Researcher: The target is the DNA mimic protein DMP19 C-terminal domain-containing protein from Gammaproteobacteria.

Target sequence: MNSEQAFEKSLLALEEKGFDGIREPERVLATIWSVEAEVNNGGFDQLFYNSAGDVAFYAAKALQSIGAYEMAAISQRALDLFGENGPPKDRDVRVEKLEKISEVNEEYLNQLDYDFTEYPDDIIELLSIYVQSNF

Starting minibinder: MSRAQRRRVIVMLMYQLFVKIRRVAGRDEELAERLLRRLGEIERIVEEDYEEAFRRLRELGEEVNRILR

The predicted pose of the binder on its target:
Amino acid sequence: MNSEQAFEKSLLALEEKGFDGIREPERVLATIWSVEAEVNNGGFDQLFYNSAGDVAFYAAKALQSIGAYEMAAISQRALDLFGENGPPKDRDVRVEKLEKISEVNEEYLNQLDYDFTEYPDDIIELLSIYVQSNF
Amino acid sequence: MSRAQRRRVIVMLMYQLFVKIRRVAGRDEELAERLLRRLGEIERIVEEDYEEAFRRLRELGEEVNRILR
Repeated sequence: MNSEQAFEKSLLALEEKGFDGIREPERVLATIWSVEAEVNNGGFDQLFYNSAGDVAFYAAKALQSIGAYEMAAISQRALDLFGENGPPKDRDVRVEKLEKISEVNEEYLNQLDYDFTEYPDDIIELLSIYVQSNF
Repeated sequence: MSRAQRRRVIVMLMYQLFVKIRRVAGRDEELAERLLRRLGEIERIVEEDYEEAFRRLRELGEEVNRILR
């Protein structure tokens, strides 16, 4: 199974069964997809605002799982703005907190967006290896 | 960012939007068809103007997210 097929499977599984009802490799890929797609489109602010933010709490762990340690660290810095437990899964609660966070941390979040989208890890290779081992 | 990575990002964003637009189709097929036409227009310019394609994908994504809320 190639990485594209694995992402598609993982996103469908997440939609059908929810985060807790799927396999760990599916959580990892669905989370990474969601984080990449939102951050490239509109930054971490958009990630936390949109429904994809429901899995944002898992971003750093998912990136660590494939060995993307620099991008995991960048993501963790964004997650830490929400405090010890990270961004709430409940969107209404998360967006309420995000309004205050974004107001105070606009420049910091913009820097994290830039750092993440520089792709300091070779994510294409890391994902290929992860998929071969787990799908 | 390499050319391969840029292309991967665009393909990823387009696929994400395609999946979301299928959810719109469950509510309003005519609206979904219009959104898919816009996605196709963006696809046609990706190789010529990556930055414009990316800007249009962001714009379309924001609209689709509003519809699904």

Modeller: All structures and binding effects here are computed, and would take experiments to confirm.

Researcher: The starting design is our template, the best so far. What does R58Y+N65V do to it?

Modeller: Binder R58 rests against target N41, and binder N65 grazes target N50. The candidate underperforms in silico. It has no reliable placement on the target, and either swap could be responsible.

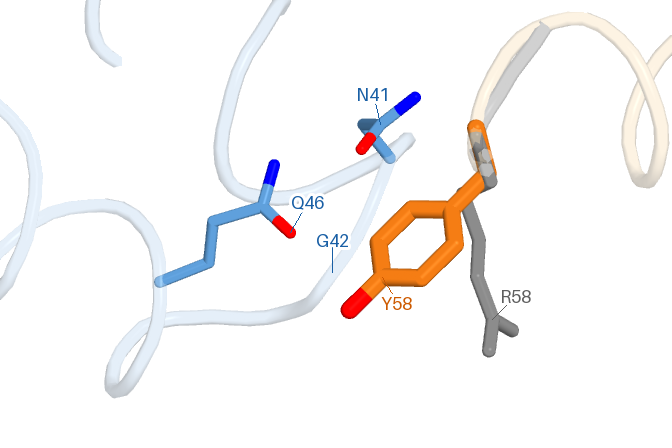
R58Y near target N41, G42 and Q46, overlaid on the template's pose, with the old side chain gray, the new one orange and target residues blue. Only one of the repeated predictions is pictured each time, with dashes for its possible hydrogen bonds; only those that persist from model to model count as bonds in the text.

Researcher: What about V64I, in the binder's third helix?

Modeller: V64 has no lasting target contact. Predicted binding is essentially unchanged, so the template stays. Isoleucine also keeps clear of the target, which probably makes its extra carbon unimportant.

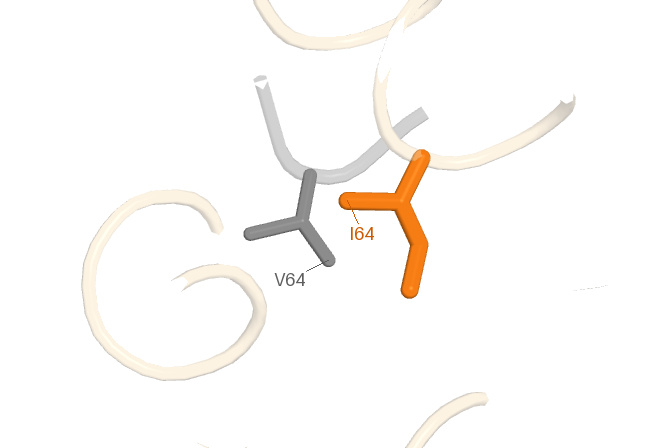
V64I, with no target residue close enough to draw.

Researcher: And L17N, in the first helix?

Modeller: L17 makes no steady contact either. The swap is predicted to boost binding and enters the template. Asparagine only brushes target N41, but binder R58 gains a hydrogen bond to target N40's backbone, and binder R69 meets target Y49. A small polar residue may let the binder settle better against this amide-rich patch.

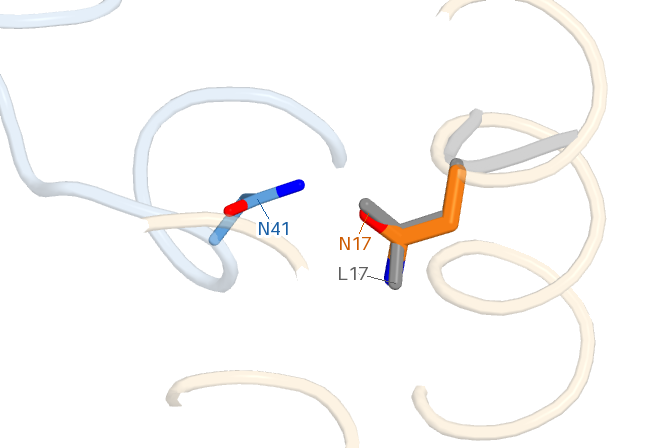
L17N beside target N41, with the old binder overlaid on the new pose.

Researcher: How does Q5V+R8F+L13Q+K20Q fare?

Modeller: All are interface positions. Q5 lies against target Y119 and I124, R8 touches I124 and forms a salt bridge with target E36, L13 meets target N40 and N41, and K20 pairs with target E38. The result is a large predicted loss, with no dependable pose. Removing the charges that face those glutamates may contribute, but no swap is isolated.

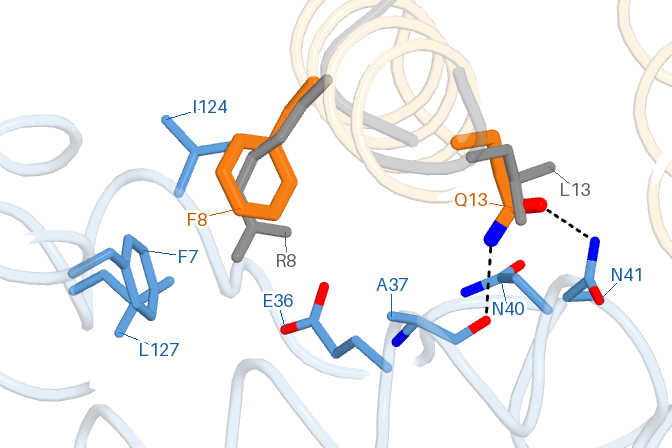
R8F and L13Q with target F7, E36, A37, N40, N41, I124 and L127.

Researcher: Q16 touches target A37 and N41 and hydrogen-bonds to E38 and N41. What happens with Q16H?

Modeller: It outperforms in silico and becomes the template. Histidine retains A37 and the E38 hydrogen bond, gives up N41 in this pose, and reaches target W33. Its ring plausibly suits a spot with an aromatic neighbour on one side and an acid on the other.

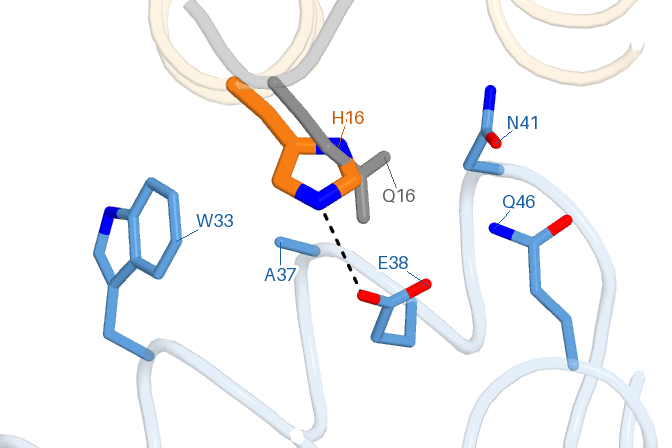
Q16H among target W33, A37, E38, N41 and Q46.

Researcher: Q5 sits against target Y119 and I124. What does Q5R do?

Modeller: It is predicted to diminish binding sharply, and the binder's placement becomes uncertain. The target has acidic residues nearby, yet a positive charge brings no benefit. Arginine may be too long to fit as glutamine does.

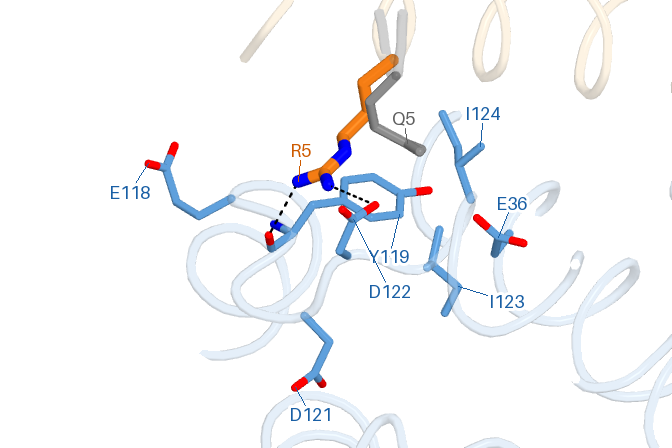
Q5R near target E36, E118, Y119, D121, D122, I123 and I124.

Researcher: Next is A4D+L13I+R58M+N65W.

Modeller: A4 skims target I124, and L13 contacts target A37, N40 and N41. R58 hydrogen-bonds to N41's backbone, and N65 to target Q46. This candidate underperforms badly in silico, with no trustworthy pose. Methionine cannot replace arginine's side-chain hydrogen bond and tryptophan is much bulkier than asparagine, though the individual effects are unknown.

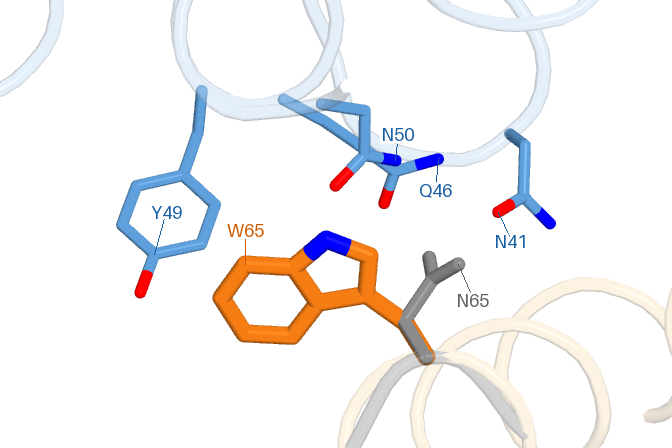
N65W near target N41, Q46, Y49 and N50, overlaid on the template's pose.

Researcher: What about A4T, at that light contact with target I124?

Modeller: There is no appreciable predicted change, and alanine stays. Threonine sits more fully against I124, while binder R58 loses its hydrogen bond to target N41's backbone. The two effects may offset each other.

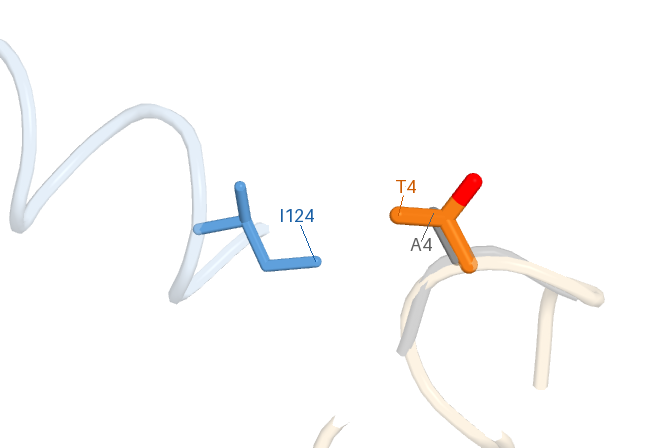
A4T beside target I124.

Researcher: And M14I+V46S, in the binder's first and second helices?

Modeller: Neither original residue has a steady target contact. The pair gives a predicted gain, and both join the template. The new residues also stay off the target, while binder H16 now nestles against target E38 and binder R58 loses its bond to target N41's backbone. The contacts don't really explain this gain; the binder's helices may settle differently.

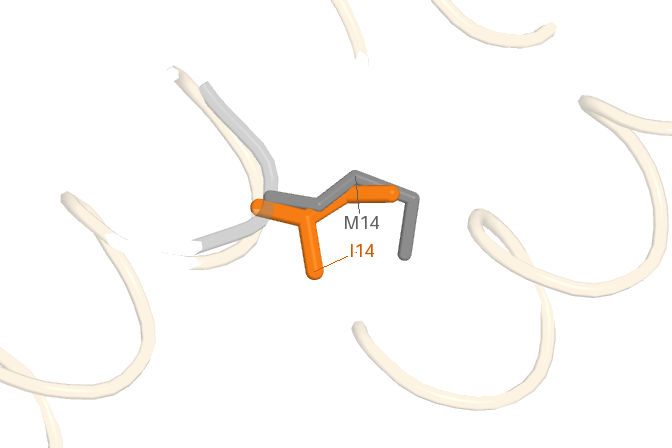
M14I, with no target residue near enough to show.

Researcher: How about A4E+R8D+L13I+L57K?

Modeller: A4 and L57 lightly touch target I124 and N41, respectively. R8 pairs with target E36 and contacts I124, while L13 covers target A37, N40 and N41. The predicted loss is large, and no clear pose emerges. Aspartate at position 8 would put like charges together at E36, a plausible cause among several.

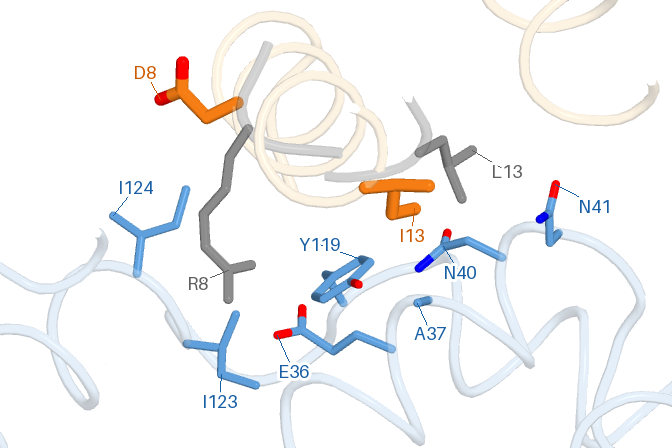
R8D and L13I with target E36, A37, N40, N41, Y119, I123 and I124.

Researcher: What comes of V9I+N17Y+K20R+F54K?

Modeller: V9 contacts target N40 and Y119, N17 brushes target N41, K20 pairs with target E38, and F54 now has no steady partner. Together the swaps are predicted to diminish binding greatly.

I9 keeps valine's partners, and Y17 touches N41 and hydrogen-bonds to it and target Q46. R20 merely grazes target S51, and K54 grazes N40. The E38 salt bridge disappears, as do binder H16's close fit against E38 and binder N65's bond to Q46. Those losses may outweigh the additions, but this candidate cannot single out a swap.

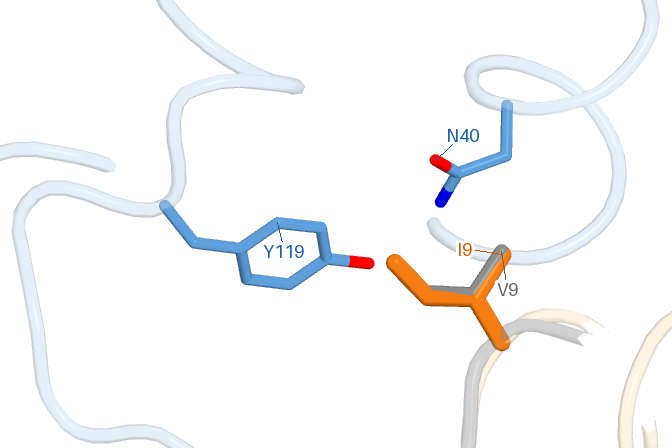
V9I with target N40 and Y119.

Researcher: What does V9A do at that same contact with target N40 and Y119?

Modeller: It falls far behind the template in silico, without a well-defined pose. Alanine probably leaves unfilled the space that valine's branched side chain occupies.

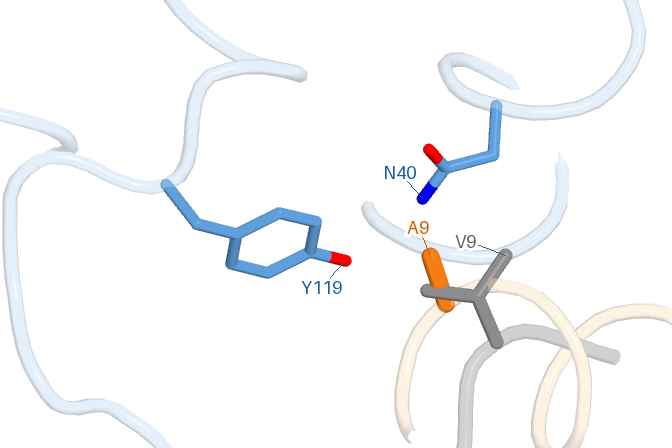
V9A beside target N40 and Y119.

Researcher: And V9I+K20R+F54L+V64I?

Modeller: Again V9 meets target N40 and Y119, and K20 pairs with target E38. F54 and V64 have no lasting target contacts. This combination is predicted to boost binding and becomes the template.

I9 keeps the same partners, R20 trades the salt bridge for a hydrogen bond to target N41, and L54 and I64 stay off the target. Binder H16 gains a hydrogen bond to E38, binder L57's backbone bonds to N41, and binder R58 leans on N41. That richer polar network may explain the gain, though no single swap can take the credit.

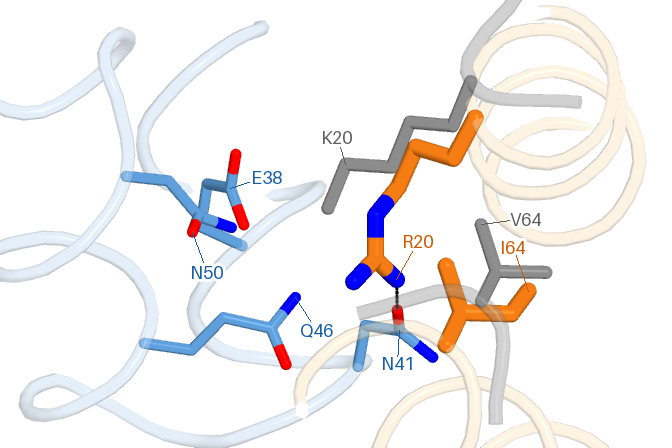
K20R and V64I with target E38, N41, Q46 and N50.

Researcher: M12 lies against target W33, E36 and A37. How does M12Y do?

Modeller: It brings a large predicted loss. Tyrosine keeps W33 and E36 and reaches target F7, but leaves A37. Binder H16 loses its bond to target E38, and binder N65 its close fit against target Q46. The rigid ring may shift the binder where flexible methionine adapts.

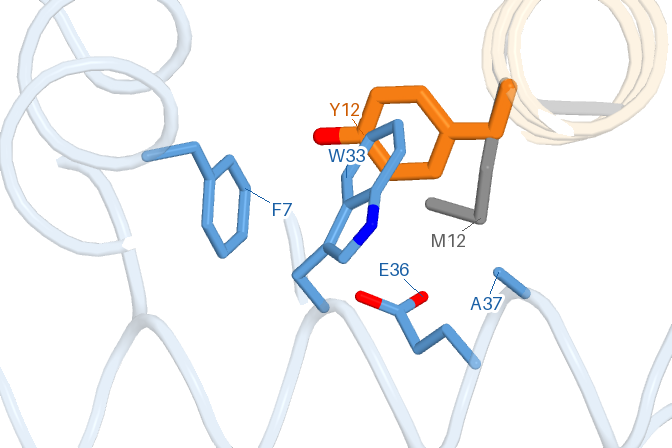
M12Y among target F7, W33, E36 and A37.

Researcher: What about A4Y+Q5M+R8F+M12H?

Modeller: A4, Q5 and R8 all reach target I124, A4 only lightly. Q5 also meets target Y119, R8 pairs with target E36, and M12 contacts target W33, E36 and A37. The candidate underperforms heavily in silico and cannot be placed reliably. Crowding from the rings and removal of the salt bridge are both possible causes.

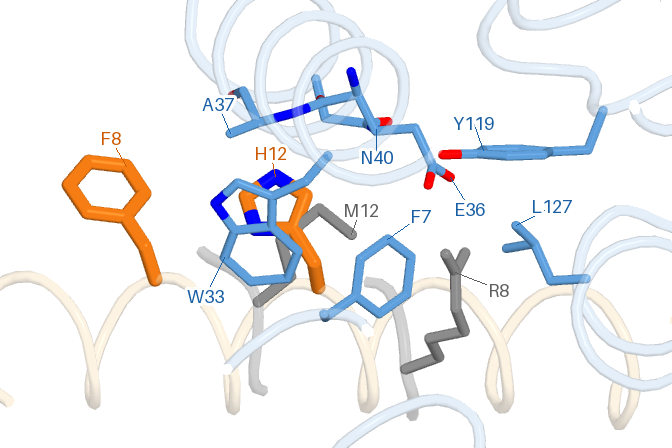
M12H and R8F with target F7, W33, E36, A37, N40, Y119 and L127.

Researcher: N17 just brushes target N41. What does N17Y do by itself?

Modeller: It is predicted to diminish binding severely. Tyrosine presses against N41 and hydrogen-bonds to it, but binder L13 and H16 lose contact with N41, and binder R20 loses its bond there. The ring seems to displace its neighbours, which may also help explain the earlier candidate containing it.

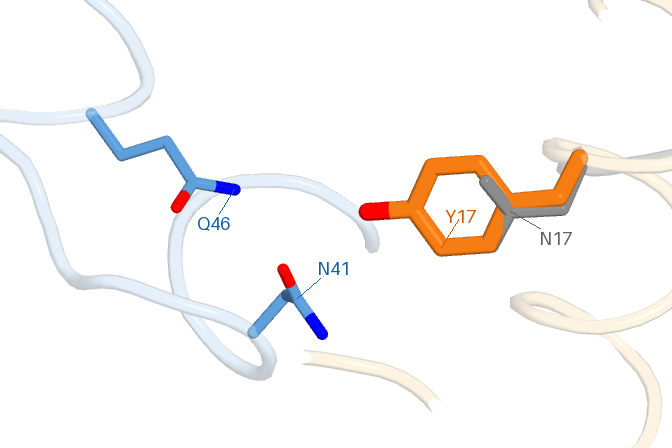
N17Y near target N41 and Q46, with the old binder overlaid on the new pose.

Researcher: And I9T, where isoleucine touches target N40 and Y119?

Modeller: It comes out about level in silico, so I9 stays. Threonine keeps N40 but not Y119. Binder Q5 also loses target I124, and binder H16 loses target W33 and its bond to target E38. The contacts don't explain this tolerance, but threonine shares the branched shape of valine and isoleucine, which alanine lacks.

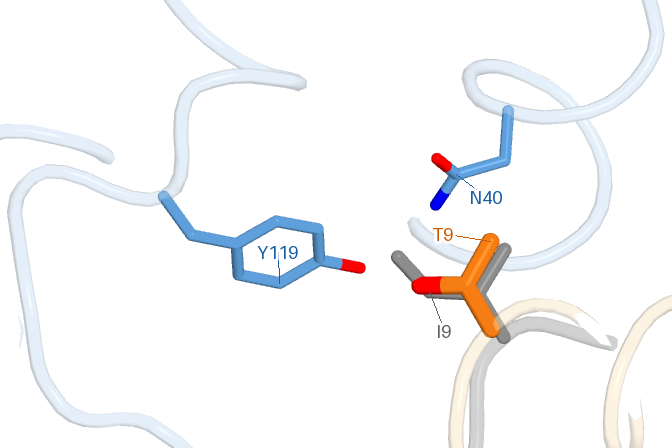
I9T with target N40 and Y119.

Researcher: R58 hydrogen-bonds to target N40's backbone and rests against N41. What does R58N do?

Modeller: That is a predicted loss, so arginine remains. Asparagine only skims N40 and N41. Binder H16 and R20 lose their bonds to target E38 and N41, respectively, and binder N65 loosens from target Q46. Arginine's reach and hydrogen-bonding tip probably help hold this side together.

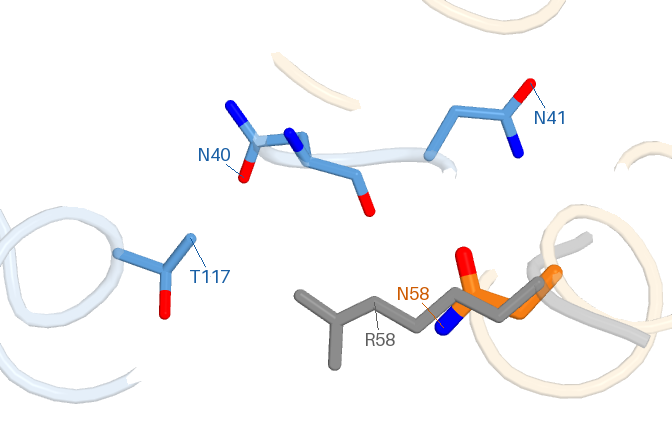
R58N near target N40, N41 and T117.

Researcher: Which design is best overall?

Modeller: The one carrying V9I+M14I+Q16H+L17N+K20R+V46S+F54L+V64I. It far outperforms the start in silico, and its interface is predicted with confidence.

Final sequence: MSRAQRRRIIVMLIYHNFVRIRRVAGRDEELAERLLRRLGEIERISEEDYEEALRRLRELGEEINRILR

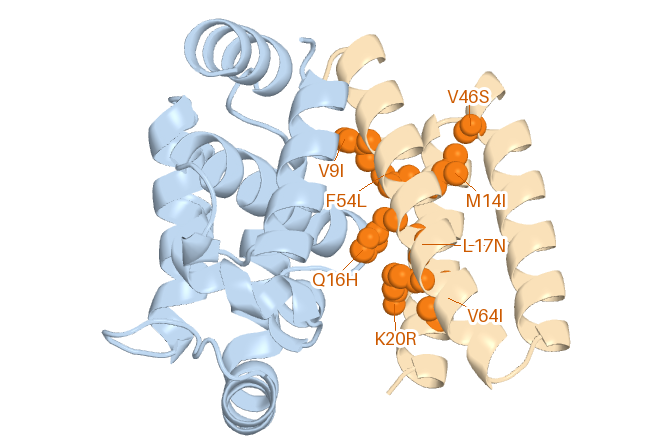
The final complex, with the target pale blue, the binder pale orange and side chains that differ from the start as orange spheres.

Researcher: So what does this target want from a binder?

Modeller: The predictions favor a closely fitted first helix. Binder M1 and Q5 meet target Y119, with Q5 also against I124, and positively charged R8 pairs with target E36. Position 9 suits a branched side chain beside target N40. Flexible M12 and aromatic Y15 meet target W33, L13 covers target A37, N40 and N41, and H16 combines a ring against W33 with a hydrogen bond to target E38.

They also favor a polar network around target N40 and N41, built from binder R20, R58 and the backbone of L57, with small N17 leaving room. Farther along, binder N65 hydrogen-bonds to target Q46, and binder R69 pairs with target D45 and lies against Y49.

The single swaps argue against arginine at binder position 5, alanine at 9, tyrosine at 12 or 17, and asparagine at 58. Replacing R8 or L13 also looks risky, though both change only alongside other swaps. In these predictions, a new contact is a poor bargain when it costs the neighbouring residues theirs.